The starting design is a nanobody against a bacterial methylated-DNA--[protein]-cysteine S-methyltransferase, an enzyme that repairs alkylated DNA. All structures and binding outcomes described here come from computation, and none has been measured.

Target sequence: MDSNKPFNQQCYDLLRQIPKGKVVTYADIAHRLGGKAYQAVGNAMANNPDVIIVPCHRVVNSNGAIGKYALGTEKKITLLQEEGVELDTDKGKVLNLDKQRHTFL

Starting nanobody: EVQLVESGGGLVQPGRSLTLSCAASGFIDSTDVMGWYRQAPGKQRELVAAITAGVTYYADSVKGRFTISRDNAKNSIYLQMNSLRPEDTALYYCARYGWEGSPGNDVWGQGTQVTVSS

Residues are numbered sequentially along each chain, without an antibody numbering scheme. The nanobody sits over a target loop bearing D50, V51, I52 and I53, which it meets with V33 of CDR1, Y57 of CDR2, Y97 of CDR3 and the framework residues Y37 and L47. On one side, the binder's T52, G54 and V55 in CDR2 engage a target helix at T78, L79 and E82. Elsewhere, the binder's T31, D32 and W99 gather around the target's K20, and its D106 forms a salt bridge with the target's R16.

## Variant 1: S102G

S102G, in CDR3, is predicted to bind better than the starting design. The serine only brushes the target's R16, whereas the glycine hydrogen-bonds to it through the backbone. Glycine allows backbone angles that other residues resist, which may let the loop turn toward the arginine. This variant becomes the working design.

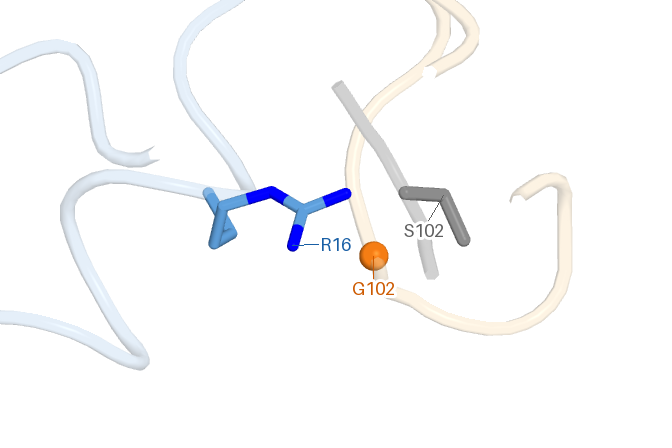
The S102G replacement beside the target's R16, with the old side chain in gray, the new residue in orange and the target's residues in blue. Only one of the repeated predictions is pictured each time, with dashes for its possible hydrogen bonds; only those that persist from model to model count as bonds in the text.

## Variant 2: A50G+Y57F

The CDR2 pair A50G+Y57F is expected to hurt binding and is set aside. In the working design, A50 lightly touches the target's I53, and Y57 lies against the target's V51 and L71. The variant gives up a methyl group and a hydroxyl, but it cannot be placed reliably on the target, so the contacts do not show which loss matters.

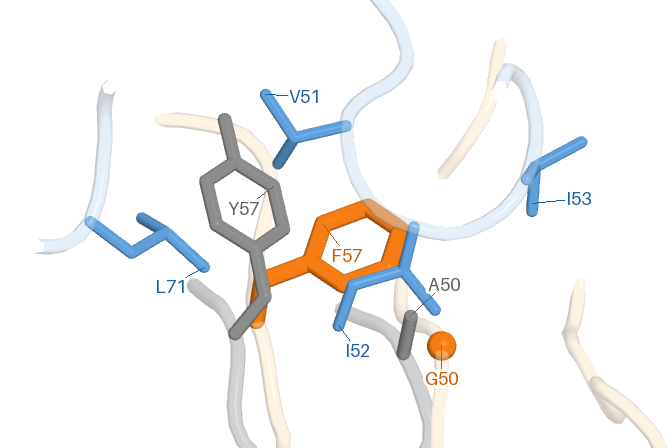
Y57F and A50G with the target's V51, I52, I53 and L71.

## Variant 3: Y97F+D106Q

With Y97F+D106Q in CDR3, the modelled interface improves. Phenylalanine keeps the tyrosine's contact with the target's I53, while glutamine gives up the salt bridge to the target's R16 and finds no lasting partner. A ring without a hydroxyl may suit the nonpolar isoleucine well enough to offset that loss, though neither replacement is tested alone. Both enter the working design.

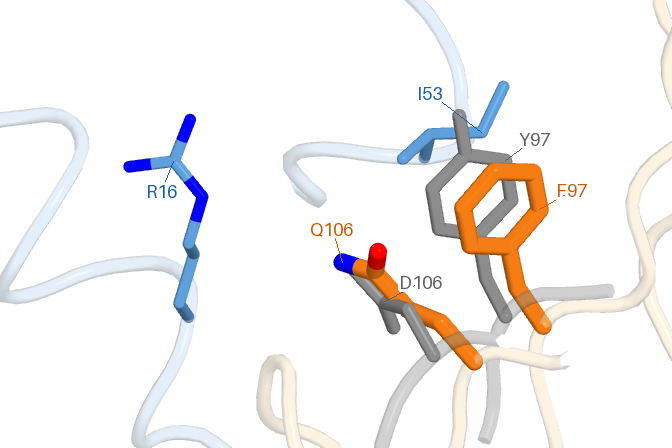
Y97F and D106Q with the target's I53 and R16.

## Variant 4: Y57I+W99D

Y57I+W99D is predicted to diminish binding and is not kept. In CDR2, isoleucine retains contact with the target's V51 and L71 and adds I52. In CDR3, where tryptophan rests against the target's K20, aspartate touches P19 and K20, hydrogen-bonds to the K20 backbone and forms a salt bridge with the target's R58.

However, the binder's L47 loses the target's D50, and the binder's T52 loses the target's L79. The new polar contacts may not repay the loss of that packing and of the aromatic rings.

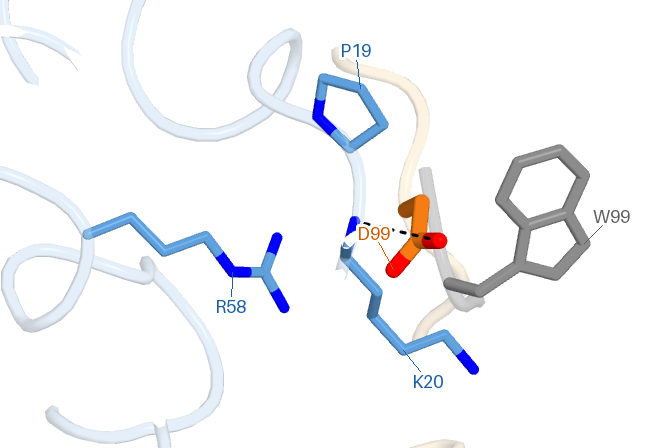
W99D with the target's P19, K20 and R58, the old binder overlaid on the new pose.

## Variant 5: Y57F+G101D

Y57F+G101D is computed to be strongly unfavorable and is dropped. Phenylalanine meets the target's V51 and L71 just as tyrosine does. In CDR3, G101 grazes the target's P19, while its aspartate replacement has no consistent contact. The binder's T52 also slips away from the target's I52. These small differences explain little of so large a decline, which could reflect the missing hydroxyl, the added charge or a less flexible CDR3.

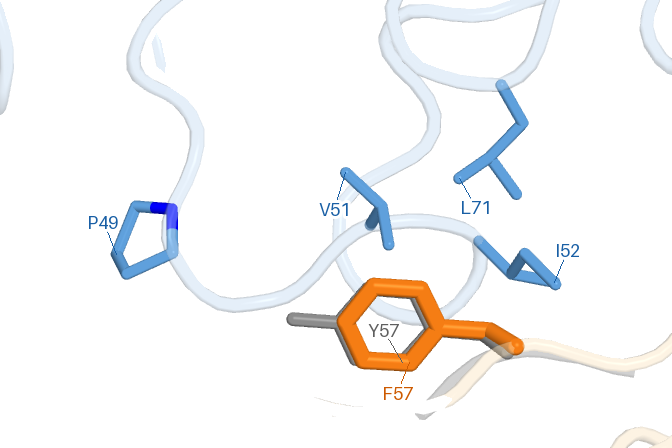
Y57F among the target's P49, V51, I52 and L71.

## Variant 6: V55W+T56K

The modelled interface deteriorates sharply with V55W+T56K in CDR2, so the working design stands. Its V55 fits against K75, T78 and L79 on the target helix, and its T56 skims the target's L71 and K75. No dependable bound arrangement emerges for the variant. Tryptophan may be too large for this spot, and lysine may be repelled by the target's K75, but their effects cannot be separated.

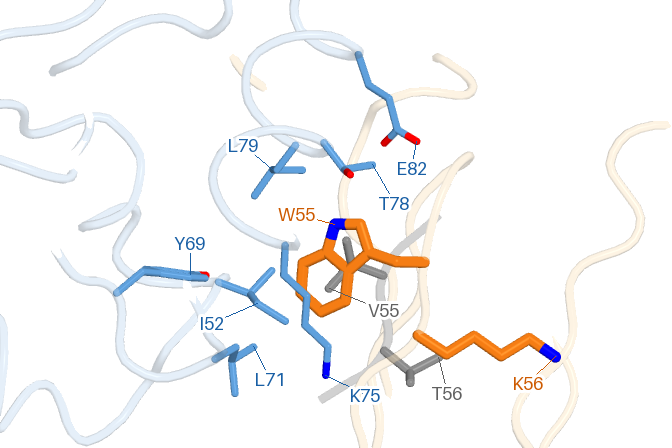
V55W and T56K with target residues including L71, K75, T78 and L79.

## Variant 7: V55Y

V55Y alone is predicted to bind far worse and is not adopted. It puts a long aromatic side chain where compact valine meets the target's K75, T78 and L79, and the nanobody's placement becomes uncertain. Here the loss belongs to binder position 55, plausibly because a ring cannot fit without pushing CDR2 off the helix.

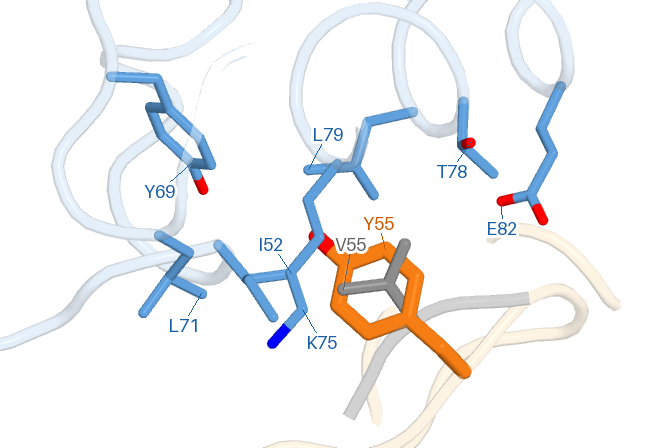
V55Y beside the target's K75, T78, L79 and E82.

## Variant 8: V55A

V55A is expected to hurt binding badly, and valine stays. This variant also lacks a trustworthy pose. Alanine is probably too short to cover the helix surface that valine reaches. Together with the tyrosine result, this suggests that the position needs a close match in size.

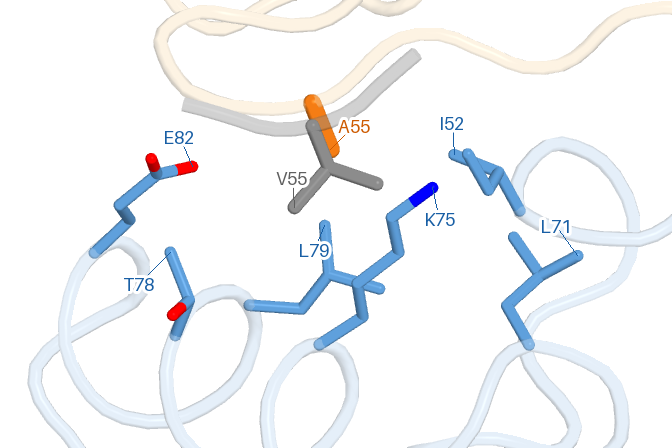
V55A with target residues including I52, K75, T78 and L79.

## Variant 9: F97I+G102D

F97I+G102D, in CDR3, is computed to be unfavorable and is left behind. Isoleucine still reaches the target's I53. G102 has only a glancing contact with the target's R16 in the current working design, and aspartate makes no steady contact despite its complementary charge.

Elsewhere, the binder's V33 loses the target's I52 and I53, and the binder's Y37 loses its hydrogen bond to the target's D50. The binder gains packing from T31 to the target's K20 and E82, and from A50 to the target's I52. The pattern suggests a shifted, less favorable seat on the central loop.

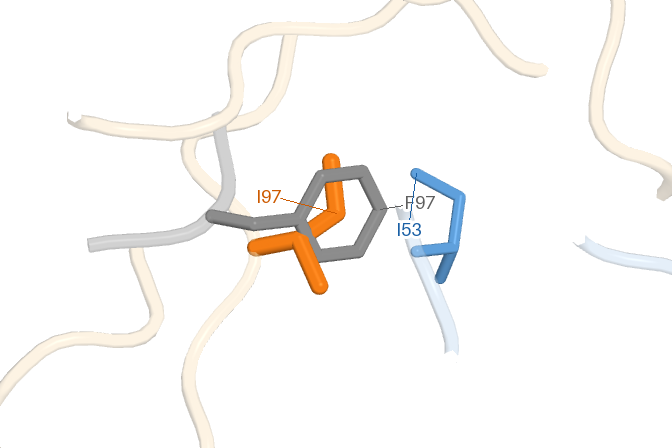
F97I next to the target's I53.

## Variant 10: V33L

V33L, in CDR1, is predicted to diminish binding greatly and is not retained. Valine nestles against the target's I52 and I53, while the leucine variant has no well-defined position on the target. Both side chains are hydrophobic, so shape is the likely issue: leucine is longer and branches farther from the backbone.

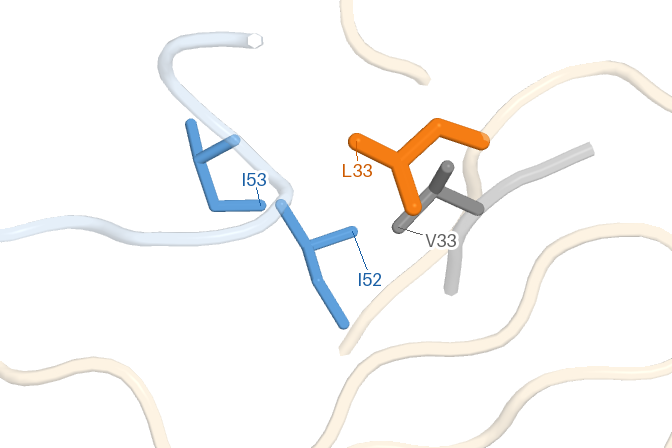
V33L beside the target's I52 and I53.

## Variant 11: V33E+G54K

V33E+G54K is predicted to bind much worse, leaving the working design unchanged. Glutamate keeps contact with the target's I52 and forms salt bridges with its K20 and R58, but loses I53 and comes close to the target's like-charged E83. In CDR2, lysine preserves the glycine's backbone hydrogen bond to the target's E82 and adds contact with T78. The binder's T52 loses the target's I52.

Salt bridges may not cover the cost of drawing a charge out of water and setting it near another acid, although the lysine could also contribute to the decline.

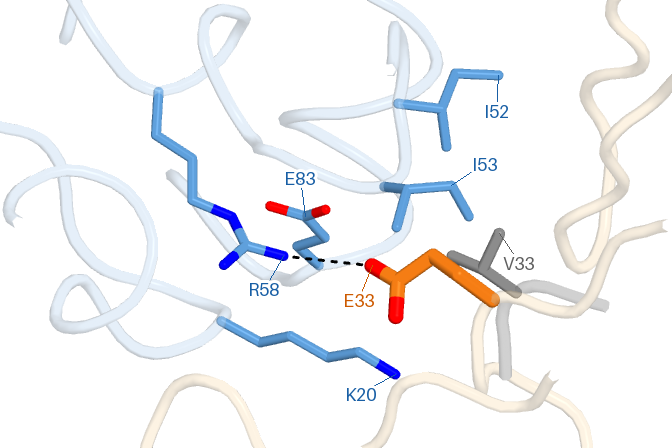
V33E among the target's K20, I52, I53, R58 and E83.

## Variant 12: Y57N

With Y57N, the modelled interface deteriorates, and tyrosine is retained. Asparagine still touches the target's V51 and L71, adds I52 and hydrogen-bonds to the V51 backbone. The binder's Y37 and A50 also gain contact with the target's I53, as does its T31 with the target's E82.

Yet the binder's T52 and G54 both lose their hydrogen bonds to E82, and T52 leaves the target's L79. The shorter side chain may draw CDR2 toward the target loop at the expense of its hold on the helix.

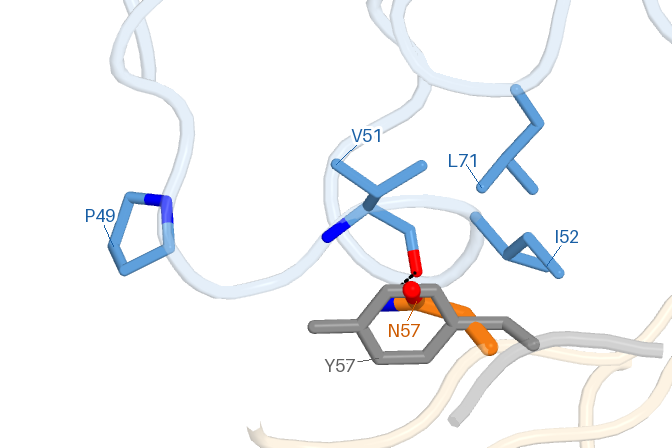
Y57N with the target's P49, V51, I52 and L71.

## Variant 13: V33N+F97Q

V33N+F97Q is expected to hurt binding and is not carried forward. Asparagine keeps the valine's contacts with the target's I52 and I53 and hydrogen-bonds to the I52 backbone. Glutamine touches the target's P55 in place of I53.

The binder gains a salt bridge from D29 to the target's K20, and packing from Y37 and A50 to the target's D50 and I52, respectively. But its L47 leaves the target's I53, and its T52 and G54 lose their hydrogen bonds to the target's E82. Less nonpolar cover for I53 and a looser hold on the helix probably outweigh the gains.

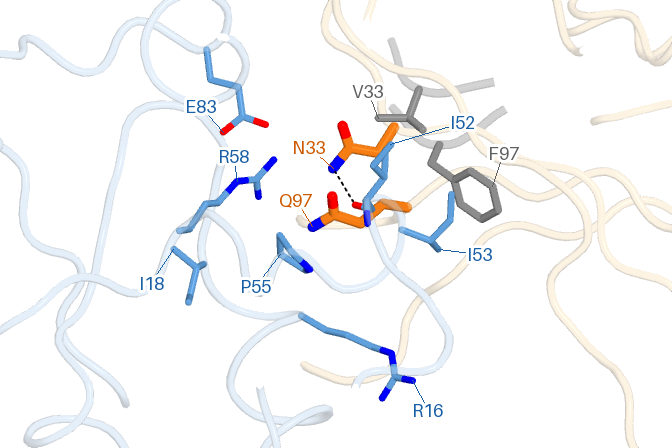
V33N and F97Q with target residues including I52, I53 and P55.

## Variant 14: G98S+Q106D

G98S+Q106D, in CDR3, is predicted to boost binding, and both replacements join the working design. Returning to aspartate restores the salt bridge with the target's R16 that neutral glutamine cannot make. Binder position 98 has no persistent target contact as either glycine or serine, and the binder's Y37 gains packing against the target's D50. The salt bridge is the most visible explanation, but serine might also help by shaping the loop.

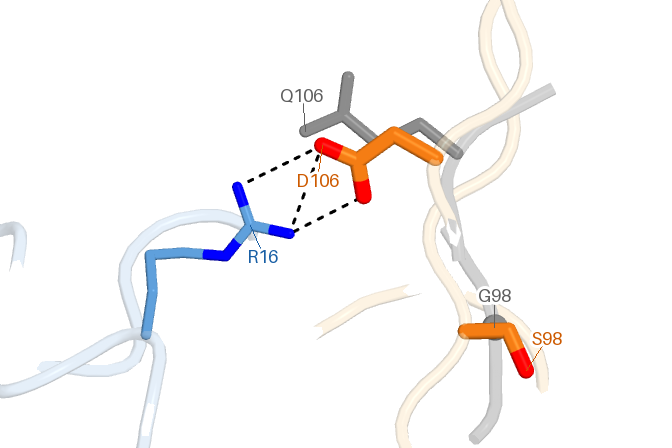
Q106D and G98S with the target's R16.

## Variant 15: F97R

F97R is computed to be highly unfavorable, so phenylalanine stays. Its ring rests against the target's I53, whereas the arginine variant yields no reliable complex. A positive charge is probably a poor match for this hydrophobic surface, particularly with the target's R16 nearby.

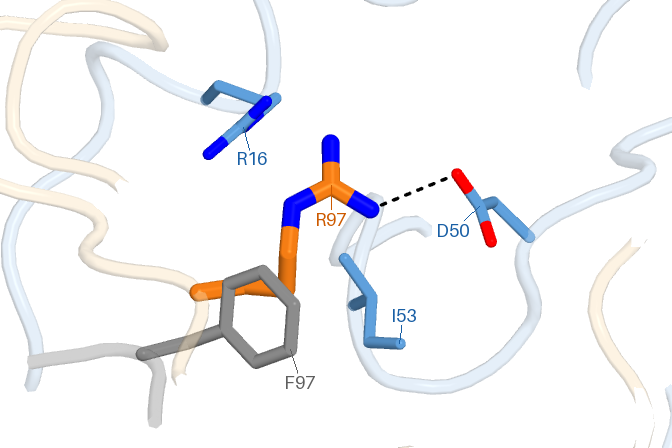
F97R with the target's R16, D50 and I53.

## Variant 16: Y57Q

Y57Q is predicted to bind far worse and is set aside. Glutamine touches the target's V51 and hydrogen-bonds to its backbone, but gives up the tyrosine's contact with L71. The binder's Y37 loses both its hydrogen bond and its packing with the target's D50, and the binder's T52 leaves the target's L79.

A salt bridge from the binder's D32 to the target's K20 does not compensate, nor do new contacts from its Y37 and A50 to the target's I53. As with asparagine, an amide here seems to gain a local hydrogen bond while unsettling the wider interface.

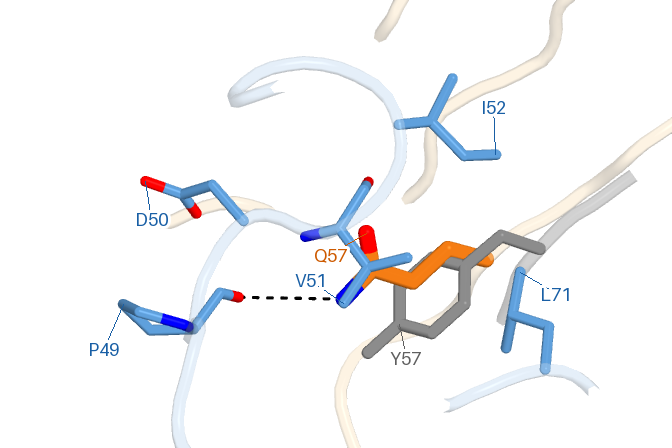
Y57Q among the target's P49, D50, V51, I52 and L71.

## Variant 17: V55Y+D106G

V55Y+D106G is expected to hurt binding severely and is not kept. It removes both the valine that fits the target helix and the aspartate that pairs with the target's R16, and the resulting pose is too uncertain to interpret. V55Y alone gives a large predicted loss in an earlier working design, so it may be sufficient here. The glycine's share is unknown.

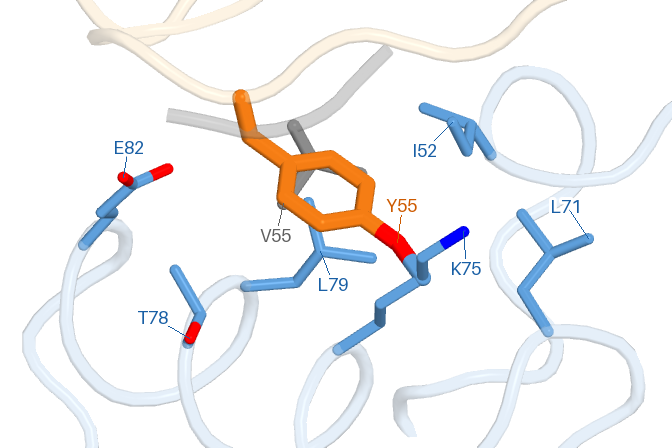
V55Y with the target's I52, L71, K75, T78, L79 and E82.

## Variant 18: F97Y+G104Y

The modelled interface deteriorates greatly with F97Y+G104Y in CDR3, and neither replacement is adopted. Y97 keeps the phenylalanine's contact with the target's I53, and Y104 reaches the target's R16 where glycine has no steady partner. The binder's T52 loses the target's I52. The contacts do not account for the size of the decline, though the restored hydroxyl or the loss of a flexible glycine could each play a part.

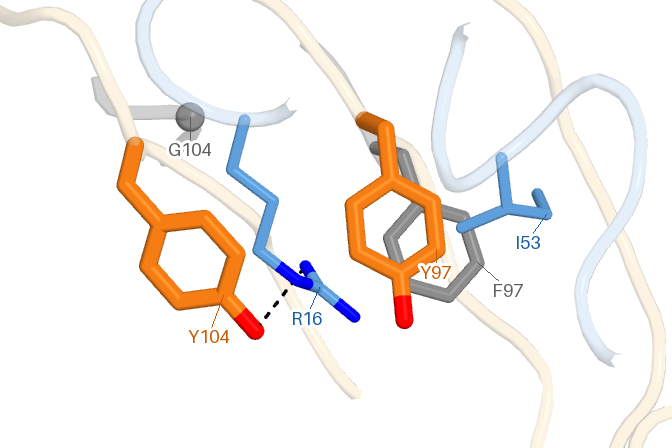
F97Y and G104Y with the target's I53 and R16.

## The final design

The best design of the series is variant 14, which differs from the start by Y97F+G98S+S102G and has the original aspartate at position 106. It is predicted to bind far better than the starting design, with moderate confidence in the modelled interface.

Final nanobody: EVQLVESGGGLVQPGRSLTLSCAASGFIDSTDVMGWYRQAPGKQRELVAAITAGVTYYADSVKGRFTISRDNAKNSIYLQMNSLRPEDTALYYCARFSWEGGPGNDVWGQGTQVTVSS

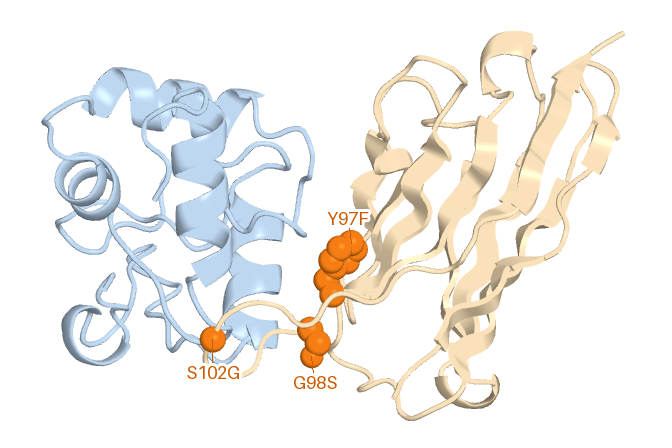
The whole final complex, with the target in pale blue, the binder in pale orange and the side chains that differ from the start as orange spheres.

## What this target wants from a binder

The predictions favor closely fitted hydrophobic side chains around the target's I52 and I53, supplied by the binder's V33, L47 and F97. Valine is preferred at position 33, where even leucine is strongly disfavored. Phenylalanine is the best-supported choice at 97 and arginine is one to avoid, while the other alternatives there appear only in paired replacements.

Along the target helix, the predictions favor valine at binder position 55 over both smaller and aromatic residues, with the binder's T52 and G54 hydrogen-bonded to the target's E82. They also favor tyrosine at binder position 57, spanning the target's V51 and L71. Every variant that replaces it is predicted to bind worse, although only asparagine and glutamine are tested alone.

Around this core, the favored design has hydrogen bonds from its T31 to the target's K20 and from its Y37 to the target's D50. Its W99 lies against the target's R16 and K20, and its acidic D106 pairs with R16. Glycine is favored at binder position 102 and, on weaker evidence from paired replacements, at 101 and 104. Above all, the predictions argue against trading fitted nonpolar or aromatic side chains for polar ones, because the new hydrogen bonds and salt bridges repeatedly come with contacts lost elsewhere.